# Antibody substitutions against a Gemmatimonadota deaminase domain

The target was a CMP/dCMP-type deaminase domain-containing protein from Gemmatimonadota.

Target sequence: MAGNTHPLNLLPDGAEPDHSRIPLYEVYMRMAEELAKRSTCARLQVGTVVTDAQLENVVAIGYNGNAKGLPNRCDSAVPGSCGCIHSEVNALVKAPGSMRDKVVFVSSSPCVMCAKLMINSGITHVFFRRPYRDPSGIELLSTAGVTPVQYDRWEHEWR

Starting antibody Fv, with heavy (HC) and light (LC) chains each numbered sequentially: VH: EVKLEESGAELVRPGASVTLSCAASGYVDSKLGVHWVKQPPVGGLEWIGTLTPVAGYTAYNQNFKGRATLTADKSSSTAYMELRSLTSEDSAVYYCTRWKLLSEEGNYTLFLVYWGQGTSVTVSS VL: DIQMTQSPSSLSASLGGKVTITCQSSQDIFKLIGWYQHKPGKGPRLLIHYANHLQPDIPSRFSGSGSGRDYSFSISNLEPEDTATYYCLQYFMPPYTFGAGTKLELK

Structure prediction before any mutation:
């Protein structure tokens, strides 16, 4: 059903400052990168920030790690068997499920399972910095009209 | 290599409907959407809408909402566009096109790579 | 809706020369822009995606650049086959929108 998503407003109305001002999408991506440093997973450290469509409010945050109350380490050294809950899952379980038009900032591109969760959670755009070698999550997002956005780090010369 | 073969030219009366088809030969990732684009005799290209057959996701340009319906055959690579309540302003060449996902050293992009040759629709009284 | 302002509407240039076409989006599109060549009787042909990624079988004399809201497309060492209409397309947010097009003719 076309037209049921809110426009993503990346620029505020009104006057811009004379100096270079860091855009909110970069602030949220840097937050995701810092959250990744909280991860206890030995394999991959990922952080996630979920916002509203206007980029005005952070709705939830997460980083990958074991379930609450379990040891802060991987369950196994075998790749794919570490047992850590992905940052996207940890963030999205805290976000209001009925809220539509949410935006995700994640330090690495989502896997297929996380992509499915995002599709069901009212996410319109997923911003990420570093892709996984397996693009299946990115591909799945696109099939459901969720736009994956890999973007370069904000540069000072943008002013 | 994917080729998109569109249905043949249509000559129709105002107020009628037309259904255009777009059949792919070769491998097509059925998870990725099919899009339709209008080229009027004068002017540039206008995106009409998209359908992703597996997920059932649709999005339409407001200019065509309520008049265009996109469908596809889930067992094959054929997509359809029905355009209703035709006027002379609908006379145009209509393209189907499909996304392709490419990965290139850590970059993943979706873009409209595969295009049909176009179907000419002429609406005349 | 995202407006794509493409300039110029037409160009006339000499063989072996260079031309530059620009598109400005009404908001940041994060390099989710493609550049297409369109010749009569054929479907559009994708030349560049993600602002500056050249398609595999496209000559390196085609190039793209830009970020944010401002994007450029250039053809160097112009050849007769480059006579066509060129479009930018944003694919960041539906409705996906094309620039108005630039008709290139070689003199």
């Amino acid at each position: 059903m076309a037209g049921n998503t809110h426009p993503l407003n990346l620029l505020p109305d009104g006057a811009e400052p004379d100096h270079s001002r860091i855009p909110l999408y970069e602030v949220y991506m840097r937050m995701a990168e810092e959250l990744a440093k909280r991860s206890t997973c030995a394999r991959l450290q990922v952080g996630t920030v979920v916002t509203d469509a206007q980029l005005e409010n952070v709705v939830a945050i997460g980083y990958n790690g074991n379930a609450k109350g379990l040891p802060n380490r991987c369950d196994s050294a075998v790749p794919g068997s570490c047992g850590c809950i992905h940052s996207e899952v940890n963030a999205l379980v805290k976000a209001p499920g009925s809220m539509r038009d949410k935006v995700v900032f994640v330090s690495s591109s989502p896997c297929v399972m996380c992509a499915k969760l995002m599709i069901n959670s009212g996410i319109t755009h997923v911003f990420f910095r570093r892709p996984y070698r397996d693009p299946s999550g990115i591909e799945l997002l696109s099939t459901a009209g969720v736009t994956p956005v890999q973007y370069d780090r904000w540069e000072h010369e943008w002013r | 290599e994917v080729k998109l073969e569109e249905s043949g030219a249509e000559l129709v009366r105002p107020g009628a409907s037309v259904t255009l088809s777009c059949a792919a030969s070769g491998y097509v990732d059925s998870k990725l959407g099919v899009h339709w684009v209008k080229q009027p005799p004068v002017g540039g290209l206008e995106w009409i809408g998209t359908l992703t057959p597996v997920a059932g996701y649709t999005a339409y340009n407001q200019n065509f909402k309520g008049r265009a319906t996109l469908t596809a055959d889930k067992s094959s690579s054929t997509a359809y566009m029905e355009l209703r309540s035709l006027t002379s302003e609908d006379s145009a060449v209509y393209y189907c096109t499909r996304w392709k996902l490419l990965s290139e050293e850590g970059n993943y992009t979706l873009f409209l790579v595969y295009w049909g040759q176009g179907t000419s629709v002429t609406v005349s009284s | 809706d995202i407006q794509m302002t493409q300039s110029p509407s037409s160009l006339s240039a000499s063989l072996g020369g260079k031309v530059t076409i620009t598109c400005q989006s009404s908001q940041d599109i994060f390099k989710l822009i493609g550049w297409y060549q369109h010749k009569p009787g054929k479907g559009p042909r994708l030349l560049i995606h993600y602002a500056n990624h050249l398609q595999p079988d496209i000559p390196s004399r085609f190039s793209g650049s830009g970020s944010g809201r401002d994007y450029s497309f250039s053809i160097s060492n112009l050849e007769p086959e480059d006579t066509a209409t060129y479009y930018c397309l944003q694919y960041f947010m539906p409705p996906y929108t094309f620039g108005a097009g630039t008709k290139l003719e070689l003199k």

Every structure, gain, loss and tie described here was computed, not measured.

## Round 1: LC F30M

LC F30M, in CDR-L1, ranked far lower than the starting design, our first reference. The phenylalanine had rested against the target's L10, Y25, F127 and V149, and with methionine the complex could not be modelled with confidence. Methionine is also hydrophobic, so this patch probably needed the broad, rigid face of a ring.

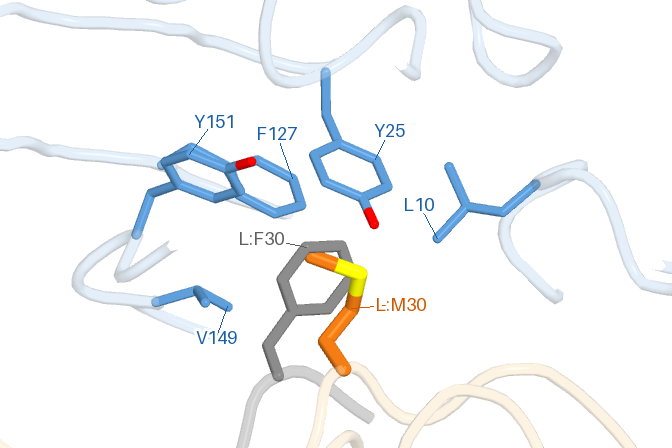
LC F30M is shown by target L10, Y25, F127, V149 and Y151, with the old side chain gray, the new one orange and the target's residues blue. Here and below, any dashes link polar atoms that lie close in one sampled model; some don't hold up in repeat predictions, and the text doesn't count them.

## Round 2: HC Y57A

HC Y57A, in CDR-H2, scored far below the reference. The tyrosine had covered the target's A144 and G145, at the end of a helix, and the variant had no reliable placement. Such small residues leave a surface that a ring can lie against, and a methyl group presumably could not reach it.

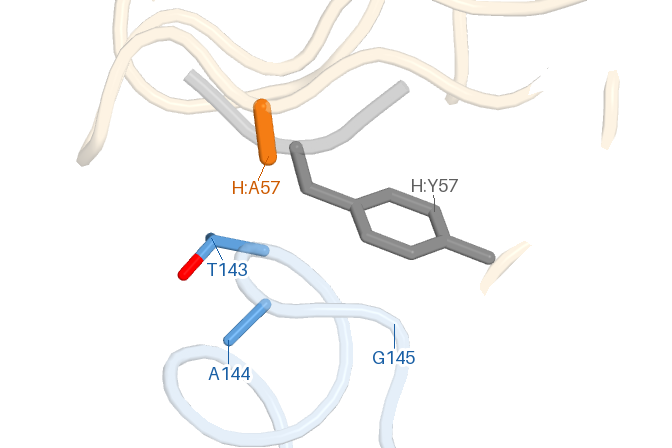
HC Y57A is laid onto the earlier design's pose, near target T143, A144 and G145.

## Round 3: HC Y57W and HC Y108S

Combining HC Y57W with HC Y108S in CDR-H3 ranked much worse, and left the binding mode uncertain. Y108 had touched the target's P131, P135 and I138 and hydrogen-bonded to the backbone of Y132. Serine may have been too short for that, or tryptophan too bulky over A144 and G145; we could not separate the two.

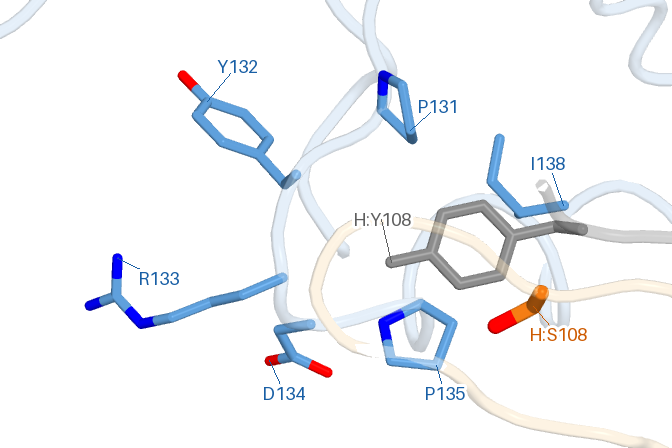
HC Y108S is overlaid on the earlier pose, beside target P131, Y132, R133, D134, P135 and I138.

## Round 4: HC Y57N

HC Y57N was predicted to be deleterious. Again, no dependable model emerged. A small polar amide apparently could not replace the ring over target A144 and G145, so the starting design remained the reference.

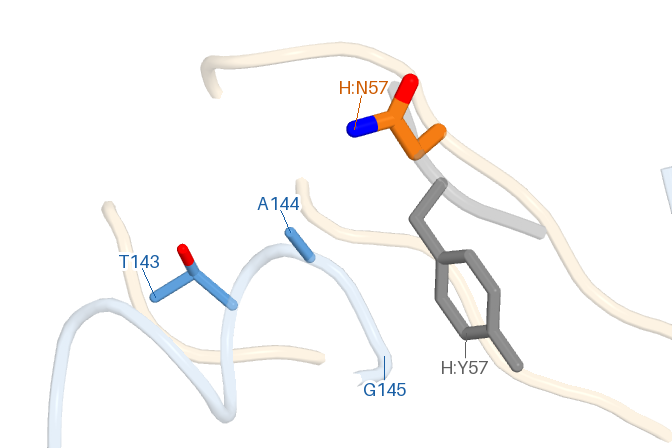
HC Y57N is superimposed on the earlier pose, by target T143, A144 and G145.

## Round 5: HC T52N and LC Y50R

HC T52N together with LC Y50R ranked higher and became the reference. In CDR-H2, asparagine did what threonine had done, leaning on target T143 and hydrogen-bonding to its backbone. In CDR-L2, arginine kept tyrosine's bond to the backbone of target Q150, and added a side-chain bond and packing there. HC A55 also came against target A144. A long hydrogen-bond donor plausibly suited the glutamine, but neither substitution was tested alone.

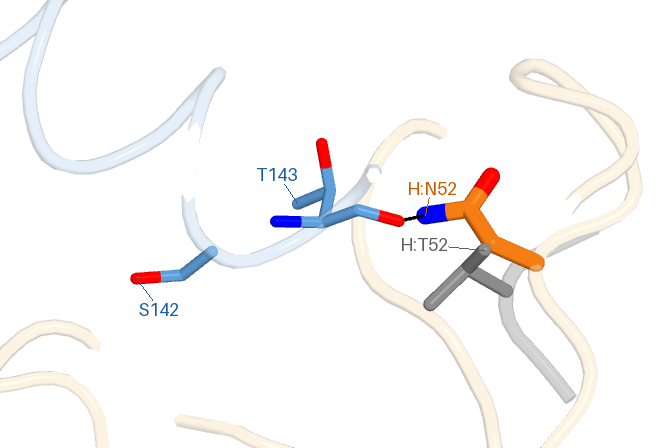
HC T52N is shown beside target S142 and T143.

## Round 6: HC L32T and HC A55P

The pairing of HC L32T and HC A55P was predicted to be neutral and was not kept. Shortening residue 32, in CDR-H1, removed its contact with target T143. Meanwhile proline in CDR-H2 touched T143 as well as alanine's partner A144, and HC W99 also reached T143. The losses and gains may have cancelled.

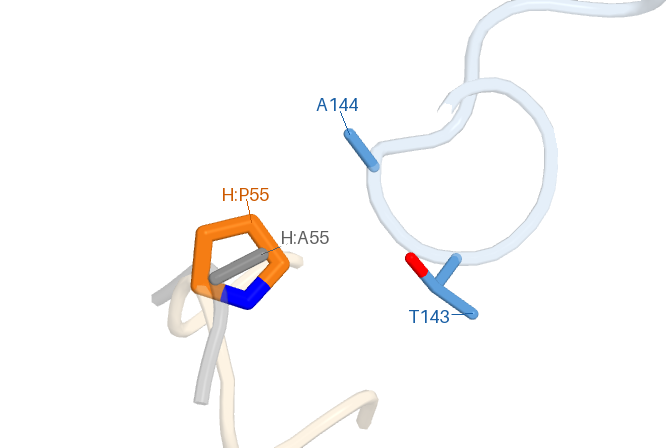
HC A55P is shown with target T143 and A144.

## Round 7: LC F92H

With LC F92H, in CDR-L3, the antibody was predicted to bind far more weakly. F92 had nestled among target L8, L10, H125, F127 and V149, its backbone hydrogen-bonding to H125 and T147. Histidine yielded no trustworthy complex. Its smaller, more polar ring was probably a poor match for this largely hydrophobic site.

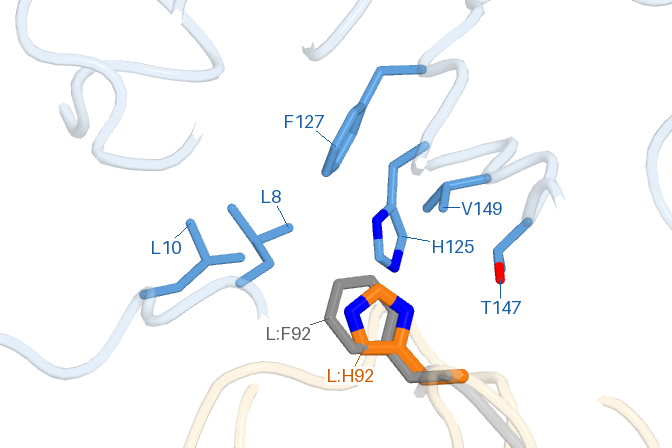
LC F92H is laid onto the earlier pose, among target L8, L10, H125, F127, T147 and V149.

## Round 8: HC Y57K and LC F92L

HC Y57K with LC F92L scored far below the reference. Lysine made no lasting contact where tyrosine had covered target A144 and G145. Leucine kept the backbone bond to target H125 but lost the ring's packing and the bond to T147. HC A55 and N107 also lost target contacts, while HC K31 and Y108 gained some. Either missing ring could have been responsible, as both positions had already proved sensitive.

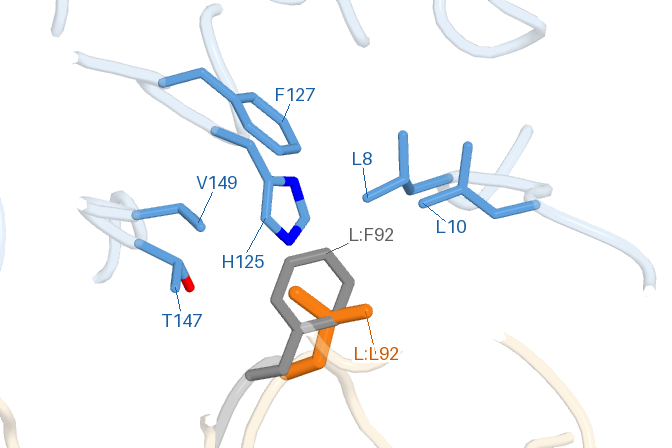
LC F92L is shown among target L8, L10, H125, F127, T147 and V149.

## Round 9: HC G106S

HC G106S, in CDR-H3, ranked level with the reference and was set aside. Glycine had only grazed target P131. The serine's backbone hydrogen-bonded to target Q150, but neighbouring HC N107 lost its bond to that residue, which looked like an even trade.

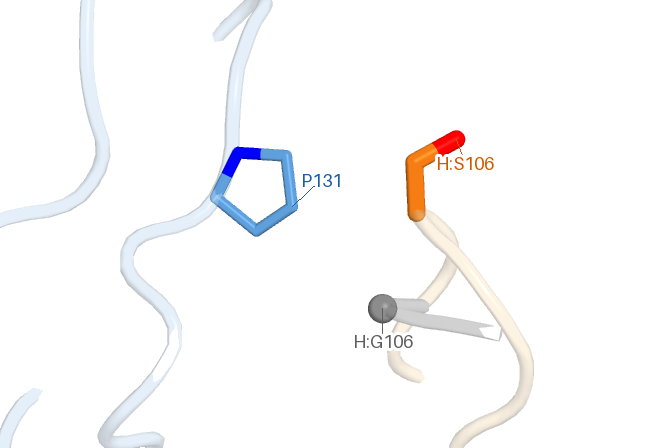
HC G106S is shown near target P131.

## Round 10: HC N52F and LC F30L

Together, HC N52F and LC F30L ranked far worse, with no convincing arrangement on the target. Phenylalanine lacks the polar side chain that had suited the backbone of target T143. Leucine removed the ring lying against target L10, Y25, F127, V149 and Y151. The result echoed round 1, although either substitution could have caused it.

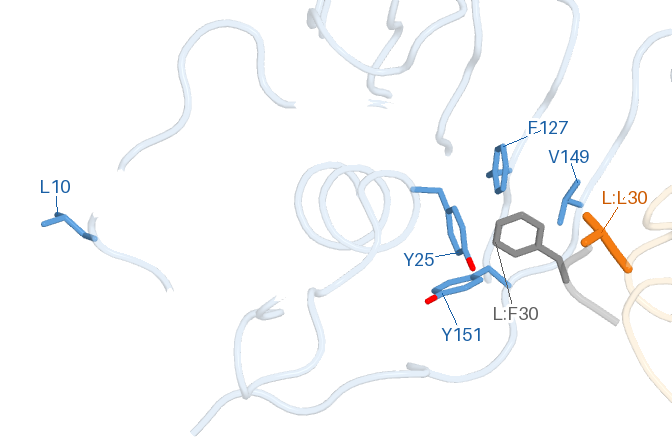
LC F30L is shown by target L10, Y25, F127, V149 and Y151.

## Round 11: HC L32Y

HC L32Y was predicted to bind more tightly, and we carried it forward. Leucine had touched only target T143; tyrosine kept that contact, lay against E139 and hydrogen-bonded to it. HC D29 also no longer sat close to E139, easing a like-charge encounter. Better partnering of this glutamate seemingly outweighed HC Y108's lost packing with target P131 and I138.

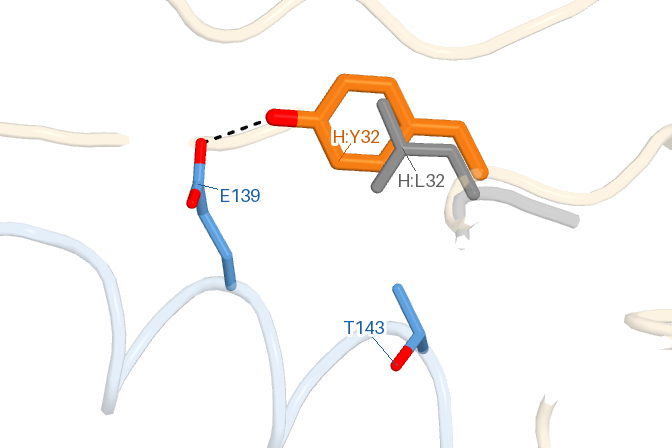
HC L32Y is shown with target E139 and T143.

## Round 12: HC Y108W

HC Y108W scored about the same as the reference, so tyrosine stayed. By now Y108 rested on target P135 and hydrogen-bonded to the backbone of R133. Tryptophan kept the packing without the bond, suggesting that a ring against the proline was enough here.

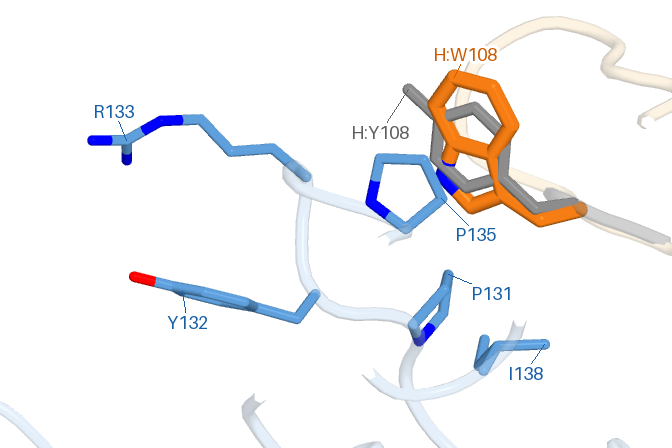
HC Y108W is shown near target P131, Y132, R133, P135 and I138.

## Round 13: LC P94K

LC P94K, in CDR-L3, was predicted to be beneficial and became the reference. Proline had made no consistent target contact, and lysine only brushed G145 and T147. Those contacts did not explain the gain; a freer loop backbone was one possibility.

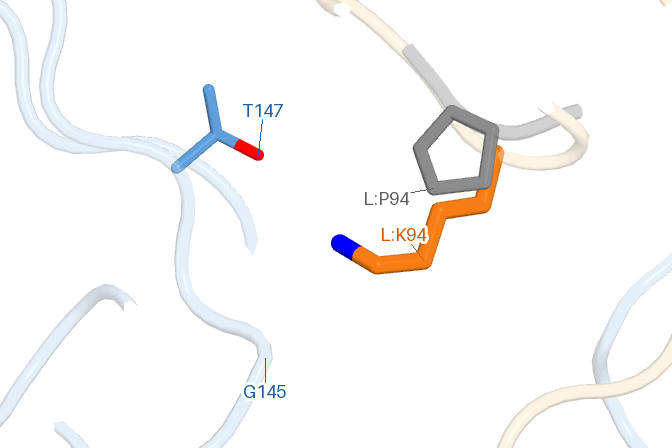
LC P94K is shown near target G145 and T147.

## Round 14: LC L32W and LC R50K

LC L32W plus LC R50K ranked far lower. In CDR-L1, leucine had skimmed target T147, P148 and V149, whereas tryptophan pressed against T147 and P148. At position 50, arginine by this stage only grazed target Q150, as did lysine. LC F92 gained a backbone bond to target T147 but lost its packing with F127. The bulky tryptophan may have displaced this important ring, though the lysine could not be ruled out.

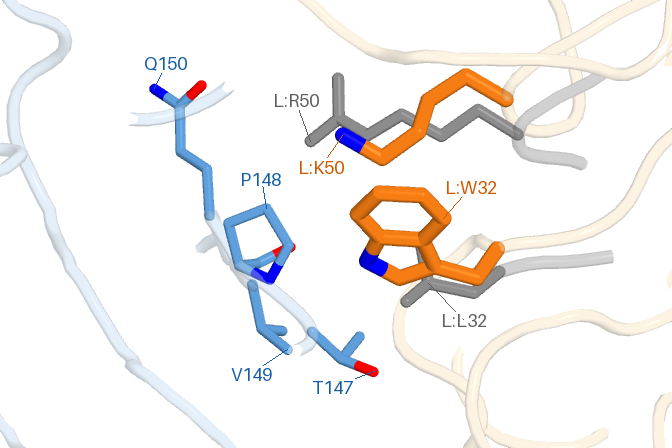
LC L32W and LC R50K are shown along target T147, P148, V149 and Q150.

## Round 15: HC A55T

HC A55T left the ranking essentially unchanged and was not adopted. Alanine had lightly touched target T143 and A144; threonine sat against both and hydrogen-bonded to the T143 backbone. However, HC Y32 lost its packing with T143, perhaps offsetting the gain.

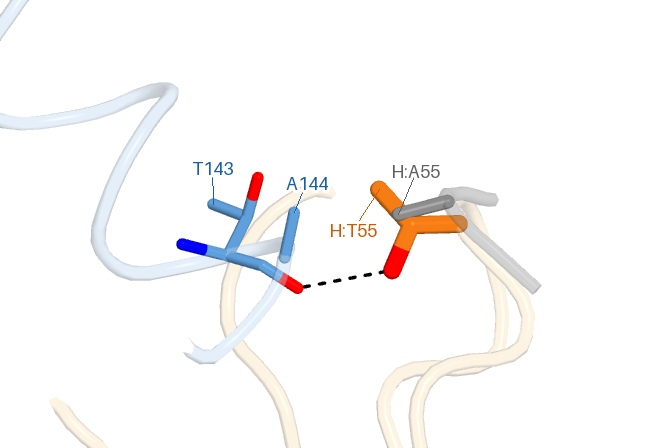
HC A55T is shown beside target T143 and A144.

## What this target wanted from a binder

The best design came from round 13 and carried HC L32Y, HC T52N, LC Y50R and LC P94K. It ranked far better than the start, with a confidently predicted interface.

Its sequence: VH: EVKLEESGAELVRPGASVTLSCAASGYVDSKYGVHWVKQPPVGGLEWIGTLNPVAGYTAYNQNFKGRATLTADKSSSTAYMELRSLTSEDSAVYYCTRWKLLSEEGNYTLFLVYWGQGTSVTVSS VL: DIQMTQSPSSLSASLGGKVTITCQSSQDIFKLIGWYQHKPGKGPRLLIHRANHLQPDIPSRFSGSGSGRDYSFSISNLEPEDTATYYCLQYFMKPYTFGAGTKLELK

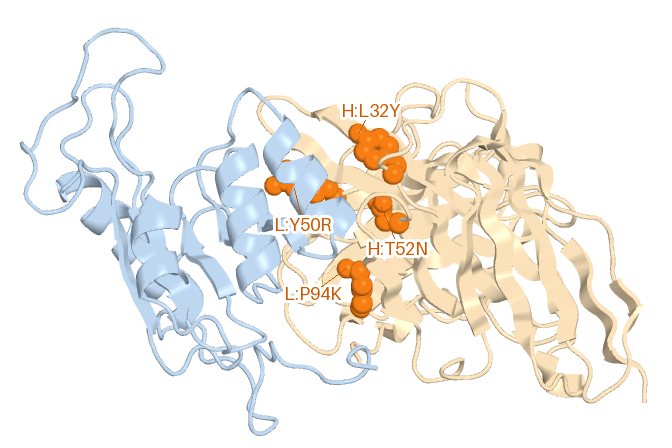
The whole final complex is shown with the target pale blue, the binder pale orange and the side chains that differ from the start as orange spheres.

Above all, the predictions favored keeping three rings: LC F30 against target Y25, F127 and V149, LC F92 against H125, F127 and V149, and HC Y57 over A144 and G145. Every variant that replaced one ranked lower, including single substitutions at each position.

Along the target's helix, they favored tyrosine at HC 32 to hydrogen-bond with E139, which also formed a salt bridge with HC K31 in the best model. A small polar residue at HC 52 suited the T143 backbone, and either tyrosine or tryptophan at HC 108 served against P135. HC W99, L101 and L110 supplied further packing, while HC N107 hydrogen-bonded to target Q150 and LC D28 to Y25. Arginine at LC 50 was favored only as part of a pair, and lysine at LC 94 for unclear reasons.

The predictions argued against shrinking the three rings or making them more polar and, more tentatively, against added bulk at LC 32 or an acidic side chain near target E139. New hydrogen bonds at HC 55 and 106 brought no predicted benefit, and each came with a neighbour's loss of contact.